# Mutations in a minibinder against the DUF2249 domain-containing protein from Vibrio

The target is a DUF2249 domain-containing protein from Vibrio.

Target sequence: MVNVTYLDVSELEPPQPMREICNTLATMSKGTVLHVFHRREPVPLYDMLREKYAFQHQQLQESCHHIYIWHLGDVKCEHYVRTALHANDRT

Starting minibinder: QEEEEEEEIEELIIKLIRRVLRAIRRVARHVRERGESEEDVEEYFKDIAVLIRVSIRRIRRKIRRLAR

The two are predicted to dock like this:
């Protein structure tokens, strides 16, 4: 079973979105996917995540970005995210 | 041993530097490809500052453990 934590930072001013994401990741257990709602792509985050977390970015609209973050190697979380992304693409 | 501790700290610092440089390069590429404004660049660097602070906090915690 996969748990999903939703975090909406779309109305926060920089650097608050990054701060909230890092704070949430610090206590995130395996088996959880962090689903982030952001008003822009958090480009600097990706290079800080690479060795510990996997992630996927999806832009749905101009100011509507979704980022999924989960522990690297968590196959159930990876499968969940892949399924979620395909559902969004089949509009 | 002191040499092993120094090497561990150095490795953490080098890793942090590499992550920051990679983040900066990625931002620069993103700005070039998307034509983003100077305000957008400033916001990205504010984000990078947060990530550096988080990494420094982890390094300080490691140094305290090694100082035992």
């Amino acid at each position: 079973m996969v748990n999903v934590t939703y975090l909406d930072v779309s109305e926060l001013e920089p650097p608050q979105p990054m701060r909230e994401i890092c704070n949430t990741l610090a206590t995130m257990s395996k088996g959880t996917v962090l689903h982030v709602f952001h008003r822009r792509e958090p480009v600097p985050l990706y290079d800080m995540l690479r060795e510990k977390y996997a992630f996927q970015h999806q832009q749905l609209q101009e100011s509507c970005h979704h980022i999924y973050i989960w522990h690297l190697g968590d196959v159930k979380c990876e499968h969940y995210v892949r399924t979620a992304l395909h559902a969004n693409d089949r509009t | 041993q002191e040499e092993e501790e120094e090497e561990e700290i150095e490795e953490l610092i080098i890793k942090l530097i590499r992550r920051v440089l990679r983040a900066i390069r990625r931002v620069a590429r993103h700005v070039r490809e998307r034509g983003e404004s100077e305000e957008d660049v400033e916001e990205y660097f504010k984000d990078i500052a947060v990530l550096i602070r988080v990494s420094i906090r982890r390094i300080r915690r490691k140094i305290r453990r090694l100082a035992r």

Structures and outcomes here are computed, not measured: a structure prediction model expects these effects, and real binding may differ.

## Trial 1: Arg19Lys and Glu43Arg

On the binder's first helix, Arg19 packs against the target's Met48 and forms a salt bridge with its Glu51. On the second helix, Glu43 sits on the target's Pro14 and pairs with its Arg40. Arg19Lys keeps the positive charge; Glu43Arg reverses a negative one.

Benchmarked against the running best, here the starting design, the mutant is predicted to rank lower for binding. The design is left unchanged. The model finds no reliable pose for the mutant, so its new contacts are unknown. A likely reason is that Arg43 would face the target's Arg40, like charge against like.

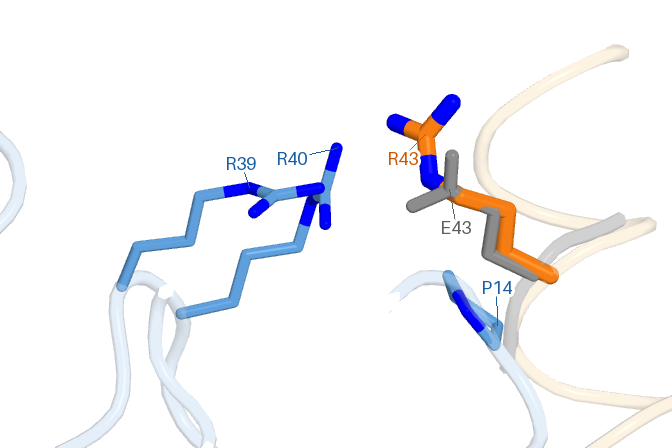
Close-up of Glu43Arg near the target's Pro14, Arg39 and Arg40, with the old side chain in gray, the new one in orange and target residues in blue. In every panel, a dashed line is a polar contact in that particular model; some don't hold up in repeat predictions, and the text doesn't count them.

## Trial 2: Arg22Asn and Ile48Pro

Arg22, on helix 1, lies against the target's Asp47 but also near its Arg50, a like charge. Ile48, on helix 2, packs on the target's Pro44. The mutations put a shorter, neutral side chain at 22 and a proline at 48.

The mutant is a drop, predicted to bind the target far worse, so the starting design stays in place. No dependable pose emerges. Proline disfavors the middle of a helix, which probably matters more here than the lost contact with Pro44.

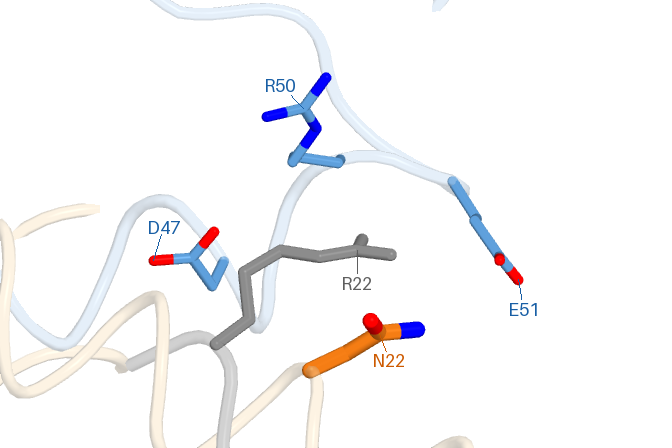
Close-up of Arg22Asn, laid onto the earlier design's pose, with the target's Asp47, Arg50 and Glu51.

## Trial 3: Arg22Lys and Leu51Phe

Arg22 returns as a site of change, this time keeping its charge as lysine. Leu51, on helix 2, touches four target residues: Met18, Pro44, Leu45 and Met48. Phenylalanine is also hydrophobic, but larger and aromatic.

With the running best as reference, the mutant is computed to be worse, and it is set aside. Its placement on the target is too uncertain to read contacts from. The added bulk of Phe51 may not fit among four neighbors that leucine already touches.

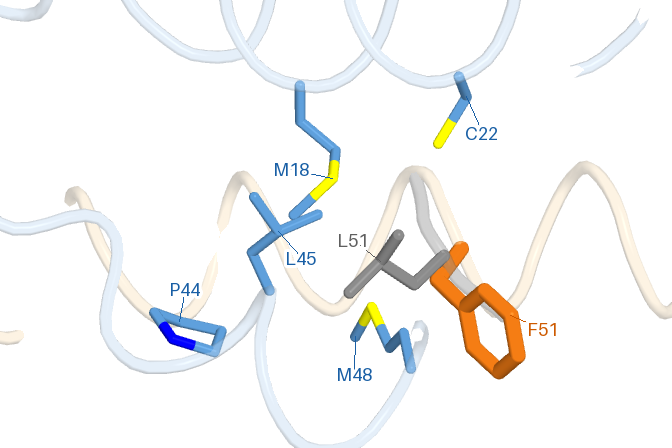
Close-up of Leu51Phe with the target's Met18, Cys22, Pro44, Leu45 and Met48.

## Trial 4: Tyr44Val and Leu51Val

Tyr44, on helix 2, packs on the target's Val43 and Pro44, and its side chain hydrogen-bonds to the backbone of Glu41. Leu51 is the hydrophobic contact described above. Both become valine, which is smaller than either.

These mutations render the binder much less potent in the model's prediction, and the starting design is kept. The pose is again unresolved. Valine stays hydrophobic but offers less surface at both positions and cannot replace the tyrosine's hydrogen bond, a plausible combined cost.

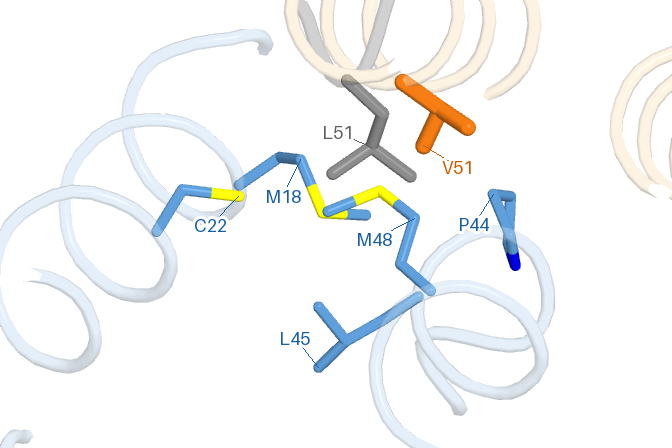
Close-up of Leu51Val with the target's Met18, Cys22, Pro44, Leu45 and Met48.

## Trial 5: Asp47Gln and Leu51Asp

The binder's Asp47, on helix 2, packs on the target's Met18 and Pro44. Glutamine removes its charge and lengthens it. At the neighboring contact site, Leu51Asp swaps a hydrophobic side chain for a charged one.

Following these mutations, the binder is expected to bind the target far more weakly, and they are not carried forward. No trustworthy interface is predicted. The likeliest problem is a charge at 51, placed among the target's Met18, Pro44, Leu45 and Met48.

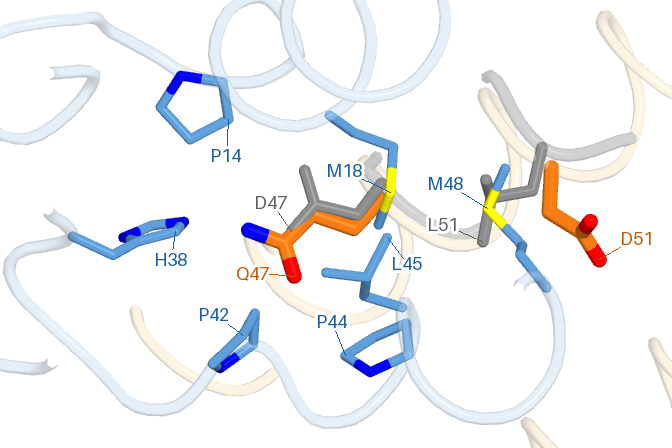
Close-up of Asp47Gln and Leu51Asp with the target's Pro14, Met18, His38, Pro42, Pro44, Leu45 and Met48.

## Trial 6: Arg53Pro and Ser55Ala

Both residues are on helix 2. Arg53 lies close to the target's Arg19, an unfavorable pairing of like charges, while Ser55 makes only marginal contact with the target's Met48. The mutations remove the charge at 53 and the hydroxyl at 55.

It seems that this pair, placed in the running best, is strongly unfavorable to predicted binding; the starting design remains the reference. The model offers no clear pose. Relieving the charge clash would be expected to help, so the proline's disruption of the helix probably outweighs it.

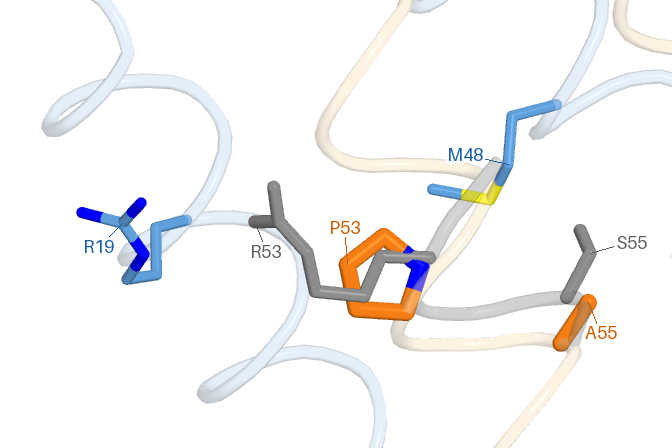
Close-up of Arg53Pro and Ser55Ala with the target's Arg19 and Met48.

## Trial 7: Arg19Leu and Leu51Met

Arg19 still packs on the target's Met48 and pairs with Glu51; leucine can keep hydrophobic contact but not the charge. Leu51Met is a gentler change, one flexible hydrophobic side chain for a more compact one.

Benchmarked against the running best, the mutant is predicted to rank lower for binding, and it goes no further. Its contacts cannot be assigned with confidence. Losing the salt bridge to the target's Glu51 is a reasonable explanation, though methionine's share is unknown.

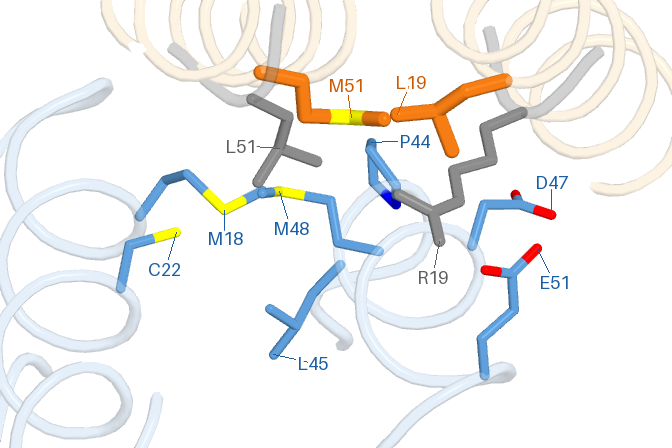
Close-up of Arg19Leu and Leu51Met with the target's Met18, Cys22, Pro44, Leu45, Asp47, Met48 and Glu51.

## Trial 8: Val27Ile and Tyr44Trp

Val27, on helix 1, packs on the target's Pro44. Tyr44 reaches the same proline from helix 2, along with Val43 and the backbone of Glu41. Both mutations preserve the general character of the side chain while enlarging it.

The mutant is a drop, modelled to bind the target far worse, and the starting design holds. It has no well-defined pose. Extra bulk on both sides of Pro44 may be more than this part of the interface accommodates.

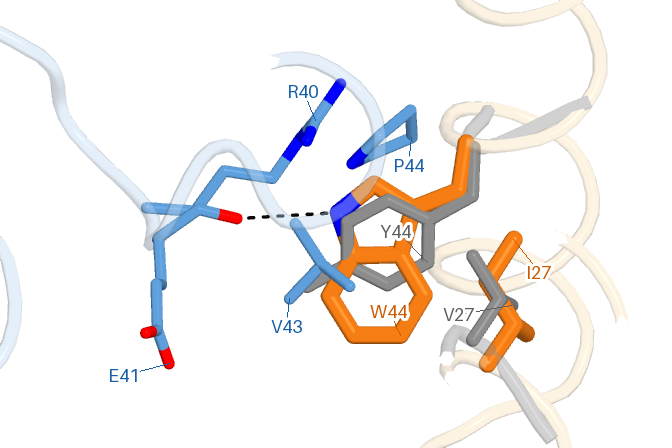
Close-up of Val27Ile and Tyr44Trp with the target's Arg40, Glu41, Val43 and Pro44.

## Trial 9: Val50Asn and Leu51Glu

Val50, on helix 2, packs on the target's Pro15, Met18 and Arg19. Leu51 is next to it in sequence and contacts Met18 too. One mutation introduces a polar amide, the other a negative charge.

With the running best as reference, the mutant is computed to be far worse and is not adopted. Again, no pose stands out. Both mutations put polar groups where the binder offers hydrophobic surface, which probably weakens the contact around Met18.

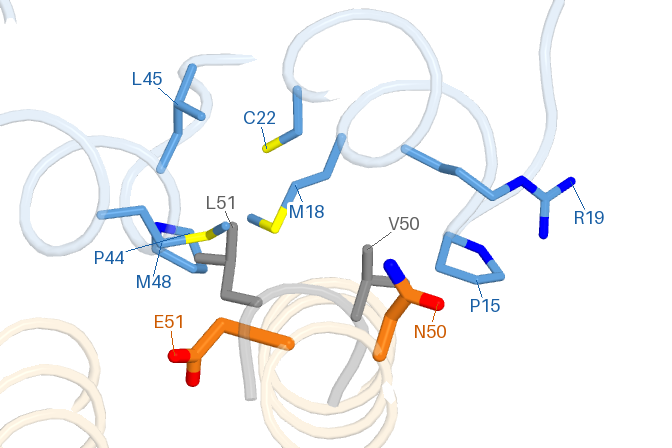
Close-up of Val50Asn and Leu51Glu with the target's Pro15, Met18, Arg19, Cys22, Pro44, Leu45 and Met48.

## Trial 10: Arg26Gln and Glu43Lys

Arg26, on helix 1, packs on the target's Val43 and forms a salt bridge with its Asp47, although Arg50 is also near. Glu43 pairs with the target's Arg40. The mutations neutralize the first charge and reverse the second.

They render the binder less potent in the prediction, so the starting design continues. The new arrangement is unresolved. Both salt bridges are forfeited, and Lys43 would bring a positive charge toward Arg40.

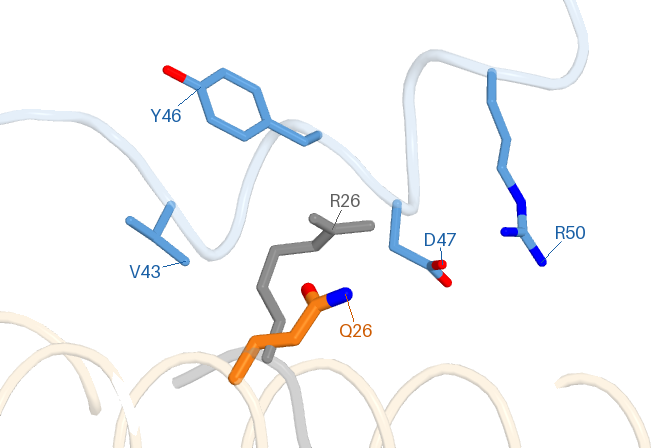
Close-up of Arg26Gln with the target's Val43, Tyr46, Asp47 and Arg50.

## Trial 11: Glu43Asp and Lys46Arg

Glu43 keeps its negative charge but becomes shorter. Lys46, also on helix 2, packs on the target's Pro15; arginine keeps its positive charge.

Following these mutations, the binder is expected to bind the target more strongly, and the mutant becomes the running best. Asp43 still packs on Pro14 and pairs with Arg40, and Arg46 still packs on Pro15. The contacts therefore do not explain the gain; they show only that both charges are preserved.

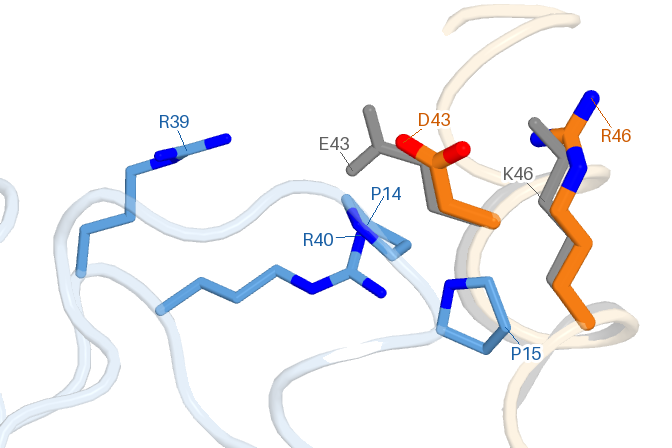
Close-up of Glu43Asp and Lys46Arg with the target's Pro14, Pro15, Arg39 and Arg40.

## Trial 12: Arg22Lys and Asp43Tyr

In the new running best, Arg22 packs on the target's Asp47, and Asp43 holds the salt bridge with Arg40. Lysine retains the charge at 22; tyrosine replaces the charge at 43 with an aromatic ring.

It seems that this pair, placed in the running best, is strongly unfavorable to predicted binding, and it is discarded. No reliable pose is available. Loss of the negative charge facing the target's Arg40 is the likely reason.

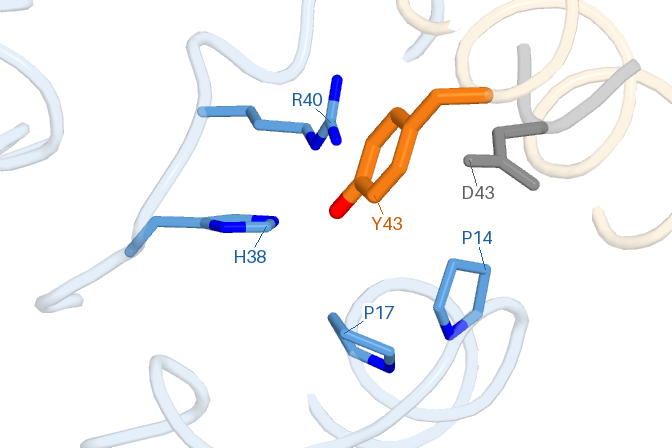
Close-up of Asp43Tyr with the target's Pro14, Pro17, His38 and Arg40.

## Trial 13: Arg18Gln and Arg22Ser

Arg18, on helix 1, makes no steady contact with the target. Arg22 packs on the target's Asp47. Both lose their positive charge, and serine is also much smaller.

Benchmarked against the running best, the mutant is predicted to rank higher for binding, and it takes over as the reference. Ser22 still packs on Asp47 and now hydrogen-bonds to it. Nearby, the binder's Arg19 gains a hydrogen bond to the backbone of Met48, and Ala23 packs on Pro44 and Met48. The smaller residue at 22 may let helix 1 settle closer, while Gln18 still touches nothing steadily.

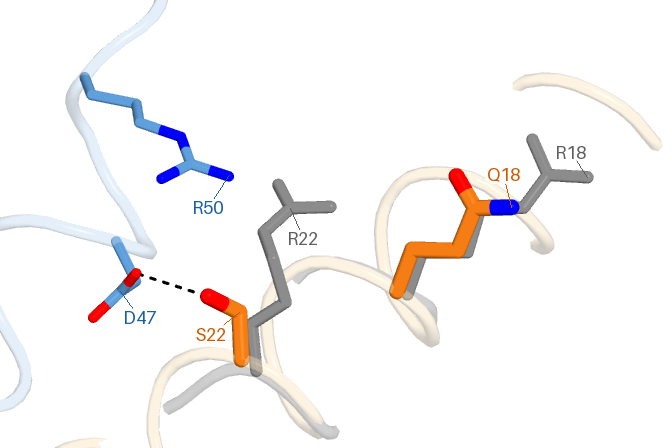
Close-up of Arg18Gln and Arg22Ser with the target's Asp47 and Arg50.

## Trial 14: Lys15Ser and Tyr44Gln

Lys15, on helix 1, has no steady target contact in the running best. Tyr44 packs on the target's Arg40, Val43 and Pro44 and hydrogen-bonds to the backbone of Glu41. Serine shortens the first; glutamine replaces the second's aromatic ring with a polar amide.

The mutant is a drop, predicted to bind the target far worse, and is not kept. Its pose is unclear. The lost aromatic surface at 44 is a possible cause, but the two mutations are not separated.

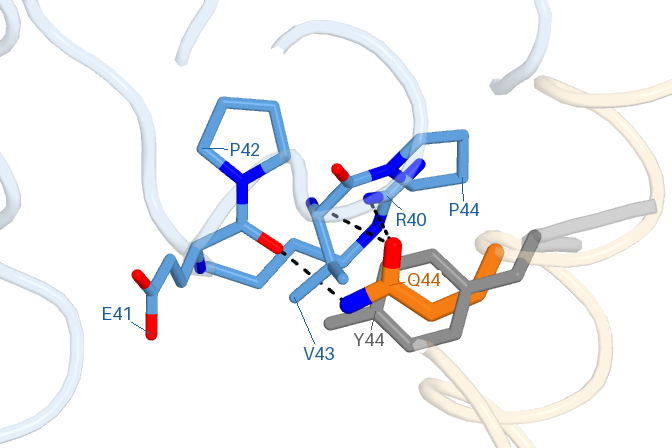
Close-up of Tyr44Gln with the target's Arg40, Glu41, Pro42, Val43 and Pro44.

## Trial 15: Val27Ile and Val50Phe

Val27 packs on the target's Pro44 from helix 1, and Val50 on Pro15, Met18 and Arg19 from helix 2. Both mutations add hydrophobic bulk.

With the running best as reference, the mutant is computed to be far worse, and the reference stands. Phe50 keeps its contacts and adds Cys22, but Ile27 only grazes Val43 and Pro44. Arg19 loses its hydrogen bond to the backbone of Met48, and Ala23 loses Pro44 and Met48. The larger side chains probably gain surface on helix 2 at the expense of helix 1.

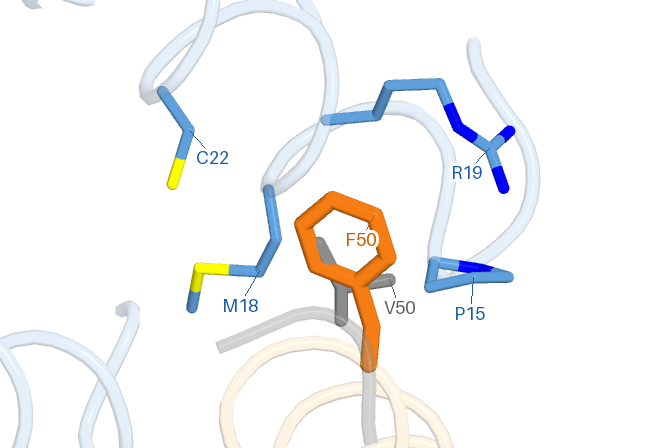
Close-up of Val50Phe with the target's Pro15, Met18, Arg19 and Cys22.

## Trial 16: Tyr44Gln and Val50Phe

Two mutations seen earlier with other partners now come together. Tyr44 holds its place beside the target's Arg40, Val43 and Pro44, with a hydrogen bond to the backbone of Glu41; Val50 packs on Pro15, Met18 and Arg19.

Together they render the binder less potent in the prediction, and the running best is retained. Gln44 keeps those contacts and adds hydrogen bonds to Arg40 and the backbone of Val43, while Phe50 matches valine's contacts. Yet the binder's Arg19 and Val20 both lose their packing on Met48, and Arg19 its backbone hydrogen bond there. Gains around 44 apparently do not repay that loss on helix 1.

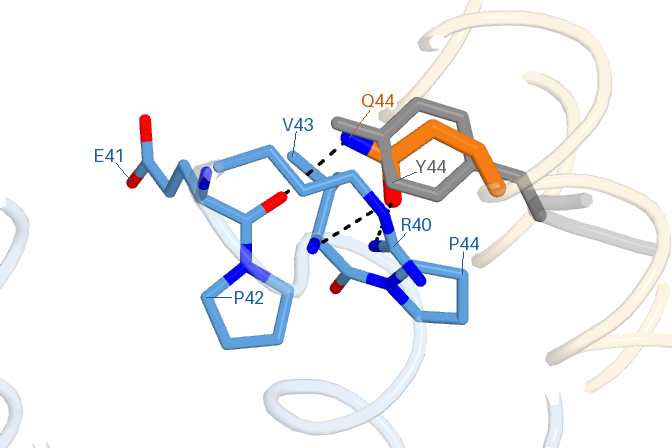
Close-up of Tyr44Gln with the target's Arg40, Glu41, Pro42, Val43 and Pro44.

## Trial 17: Arg19Lys and Val27Phe

Arg19 now packs on the target's Met48, hydrogen-bonds to its backbone and pairs with Glu51. Val27 packs on Pro44. Lysine preserves the charge at 19; phenylalanine greatly enlarges 27.

Following these mutations, the binder is expected to bind the target far more weakly, and they are dropped. No confident placement results. The bulk of Phe27 against Pro44 is a likely difficulty, though Lys19 may contribute.

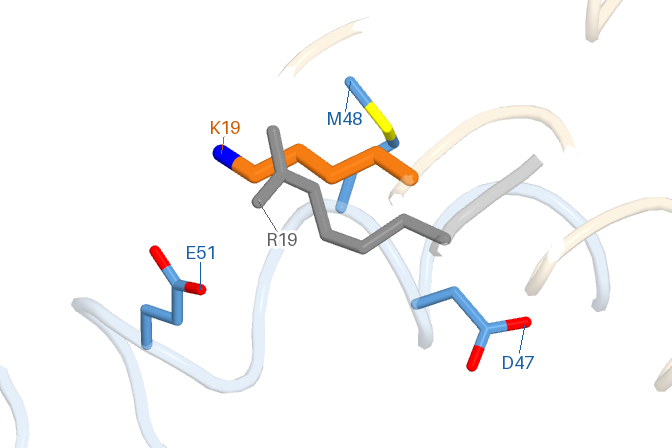
Close-up of Arg19Lys with the target's Asp47, Met48 and Glu51.

## Trial 18: Ser22Arg and Tyr44Phe

Ser22 packs on and hydrogen-bonds to the target's Asp47; this mutation restores the original arginine. Tyr44Phe keeps the aromatic ring but removes the hydroxyl, and with it the hydrogen bond to the backbone of Glu41.

It seems that this pair, placed in the running best, is strongly unfavorable to predicted binding, and the reference is unchanged. Arg22 scarcely meets Asp47. Phe44 still packs on Arg40, Val43 and Pro44, but Arg19, Val20 and Ala23 lose contacts with Met48 or Pro44. The larger residue at 22 may push helix 1 away, although the shares of the two mutations remain unresolved.

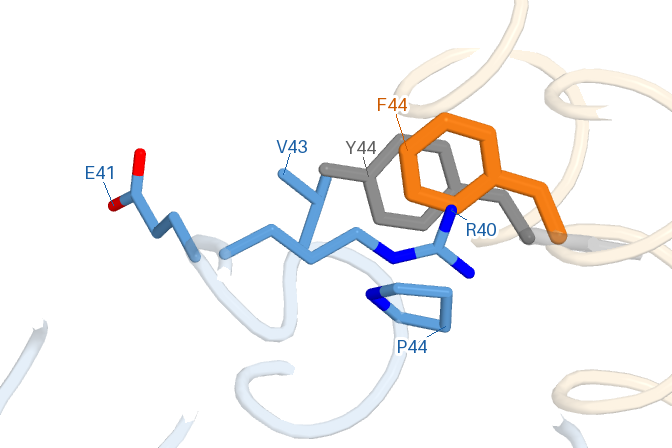
Close-up of Tyr44Phe with the target's Arg40, Glu41, Val43 and Pro44.

## Trial 19: Glu8Gln and Ile48Leu

Glu8, on helix 1, has no steady target contact, and the mutation removes its charge. Ile48 packs on the target's Pro44 from helix 2; leucine has the same size but a different branching.

Benchmarked against the running best, the mutant is predicted to rank higher for binding, and it is carried forward. Leu48 holds Pro44 and also reaches Met48, while Arg19 adds packing on Arg50. Tyr44 loses its hydrogen bond to the backbone of Glu41. The extra hydrophobic contact at Met48 probably helps; Gln8 still touches nothing steadily.

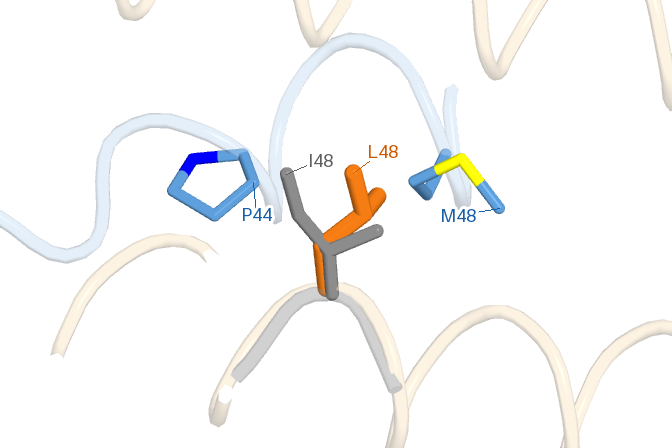
Close-up of Ile48Leu with the target's Pro44 and Met48.

## The final design

The last mutant is the overall best, predicted to bind far more strongly than the starting design. It carries Glu8Gln, Arg18Gln, Arg22Ser, Glu43Asp, Lys46Arg and Ile48Leu.

Final minibinder: QEEEEEEQIEELIIKLIQRVLSAIRRVARHVRERGESEEDVEDYFRDLAVLIRVSIRRIRRKIRRLAR

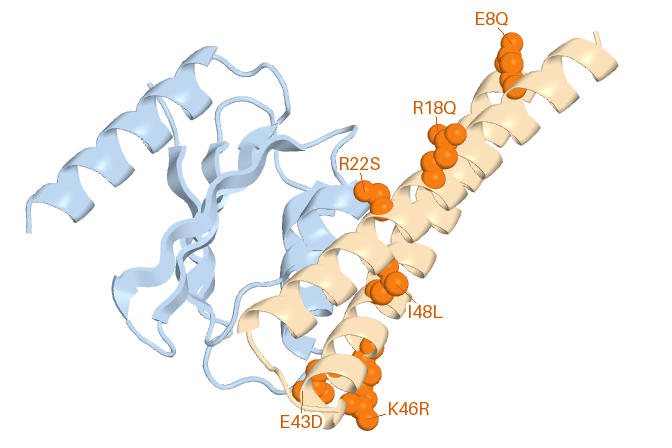
The whole final complex, with the target in pale blue, the binder in pale orange and the side chains that differ from the start as orange spheres.

## What this target wants from a binder

The predictions favor two helices that grip the target's Pro44 and Met48 together. From helix 1, Arg19 pairs with the target's Glu51 and Arg26 with its Asp47; every replacement tried at either position falls in a losing mutant. Position 22 favors a small polar residue: serine appears in a gain, whereas asparagine, lysine and a return to arginine all appear in losses. Val27 favors staying compact, since isoleucine and phenylalanine both accompany large losses.

On helix 2, the predictions favor a hydrophobic core. Leu51 is the least tolerant position: phenylalanine, valine, methionine, aspartate and glutamate all appear in losing mutants. Val50 fares no better as asparagine or phenylalanine, while leucine at 48 comes with a gain. Position 43 favors a negative charge facing the target's Arg40; aspartate serves, and lysine, arginine and tyrosine do not. Tyr44 is best left as an aromatic tyrosine, though its hydrogen bond to Glu41 seems dispensable, because the final design lacks it.

The predictions advise against proline within helix 2, charge at 51, positive charge at 43 and added bulk at 27 or 50. Contacts gained in one place can also cost others: several losing mutants give up helix 1's hold on Met48. Every mutation was tested alongside another, so these single-position lessons are inferences, firmest where different partners lead to the same result.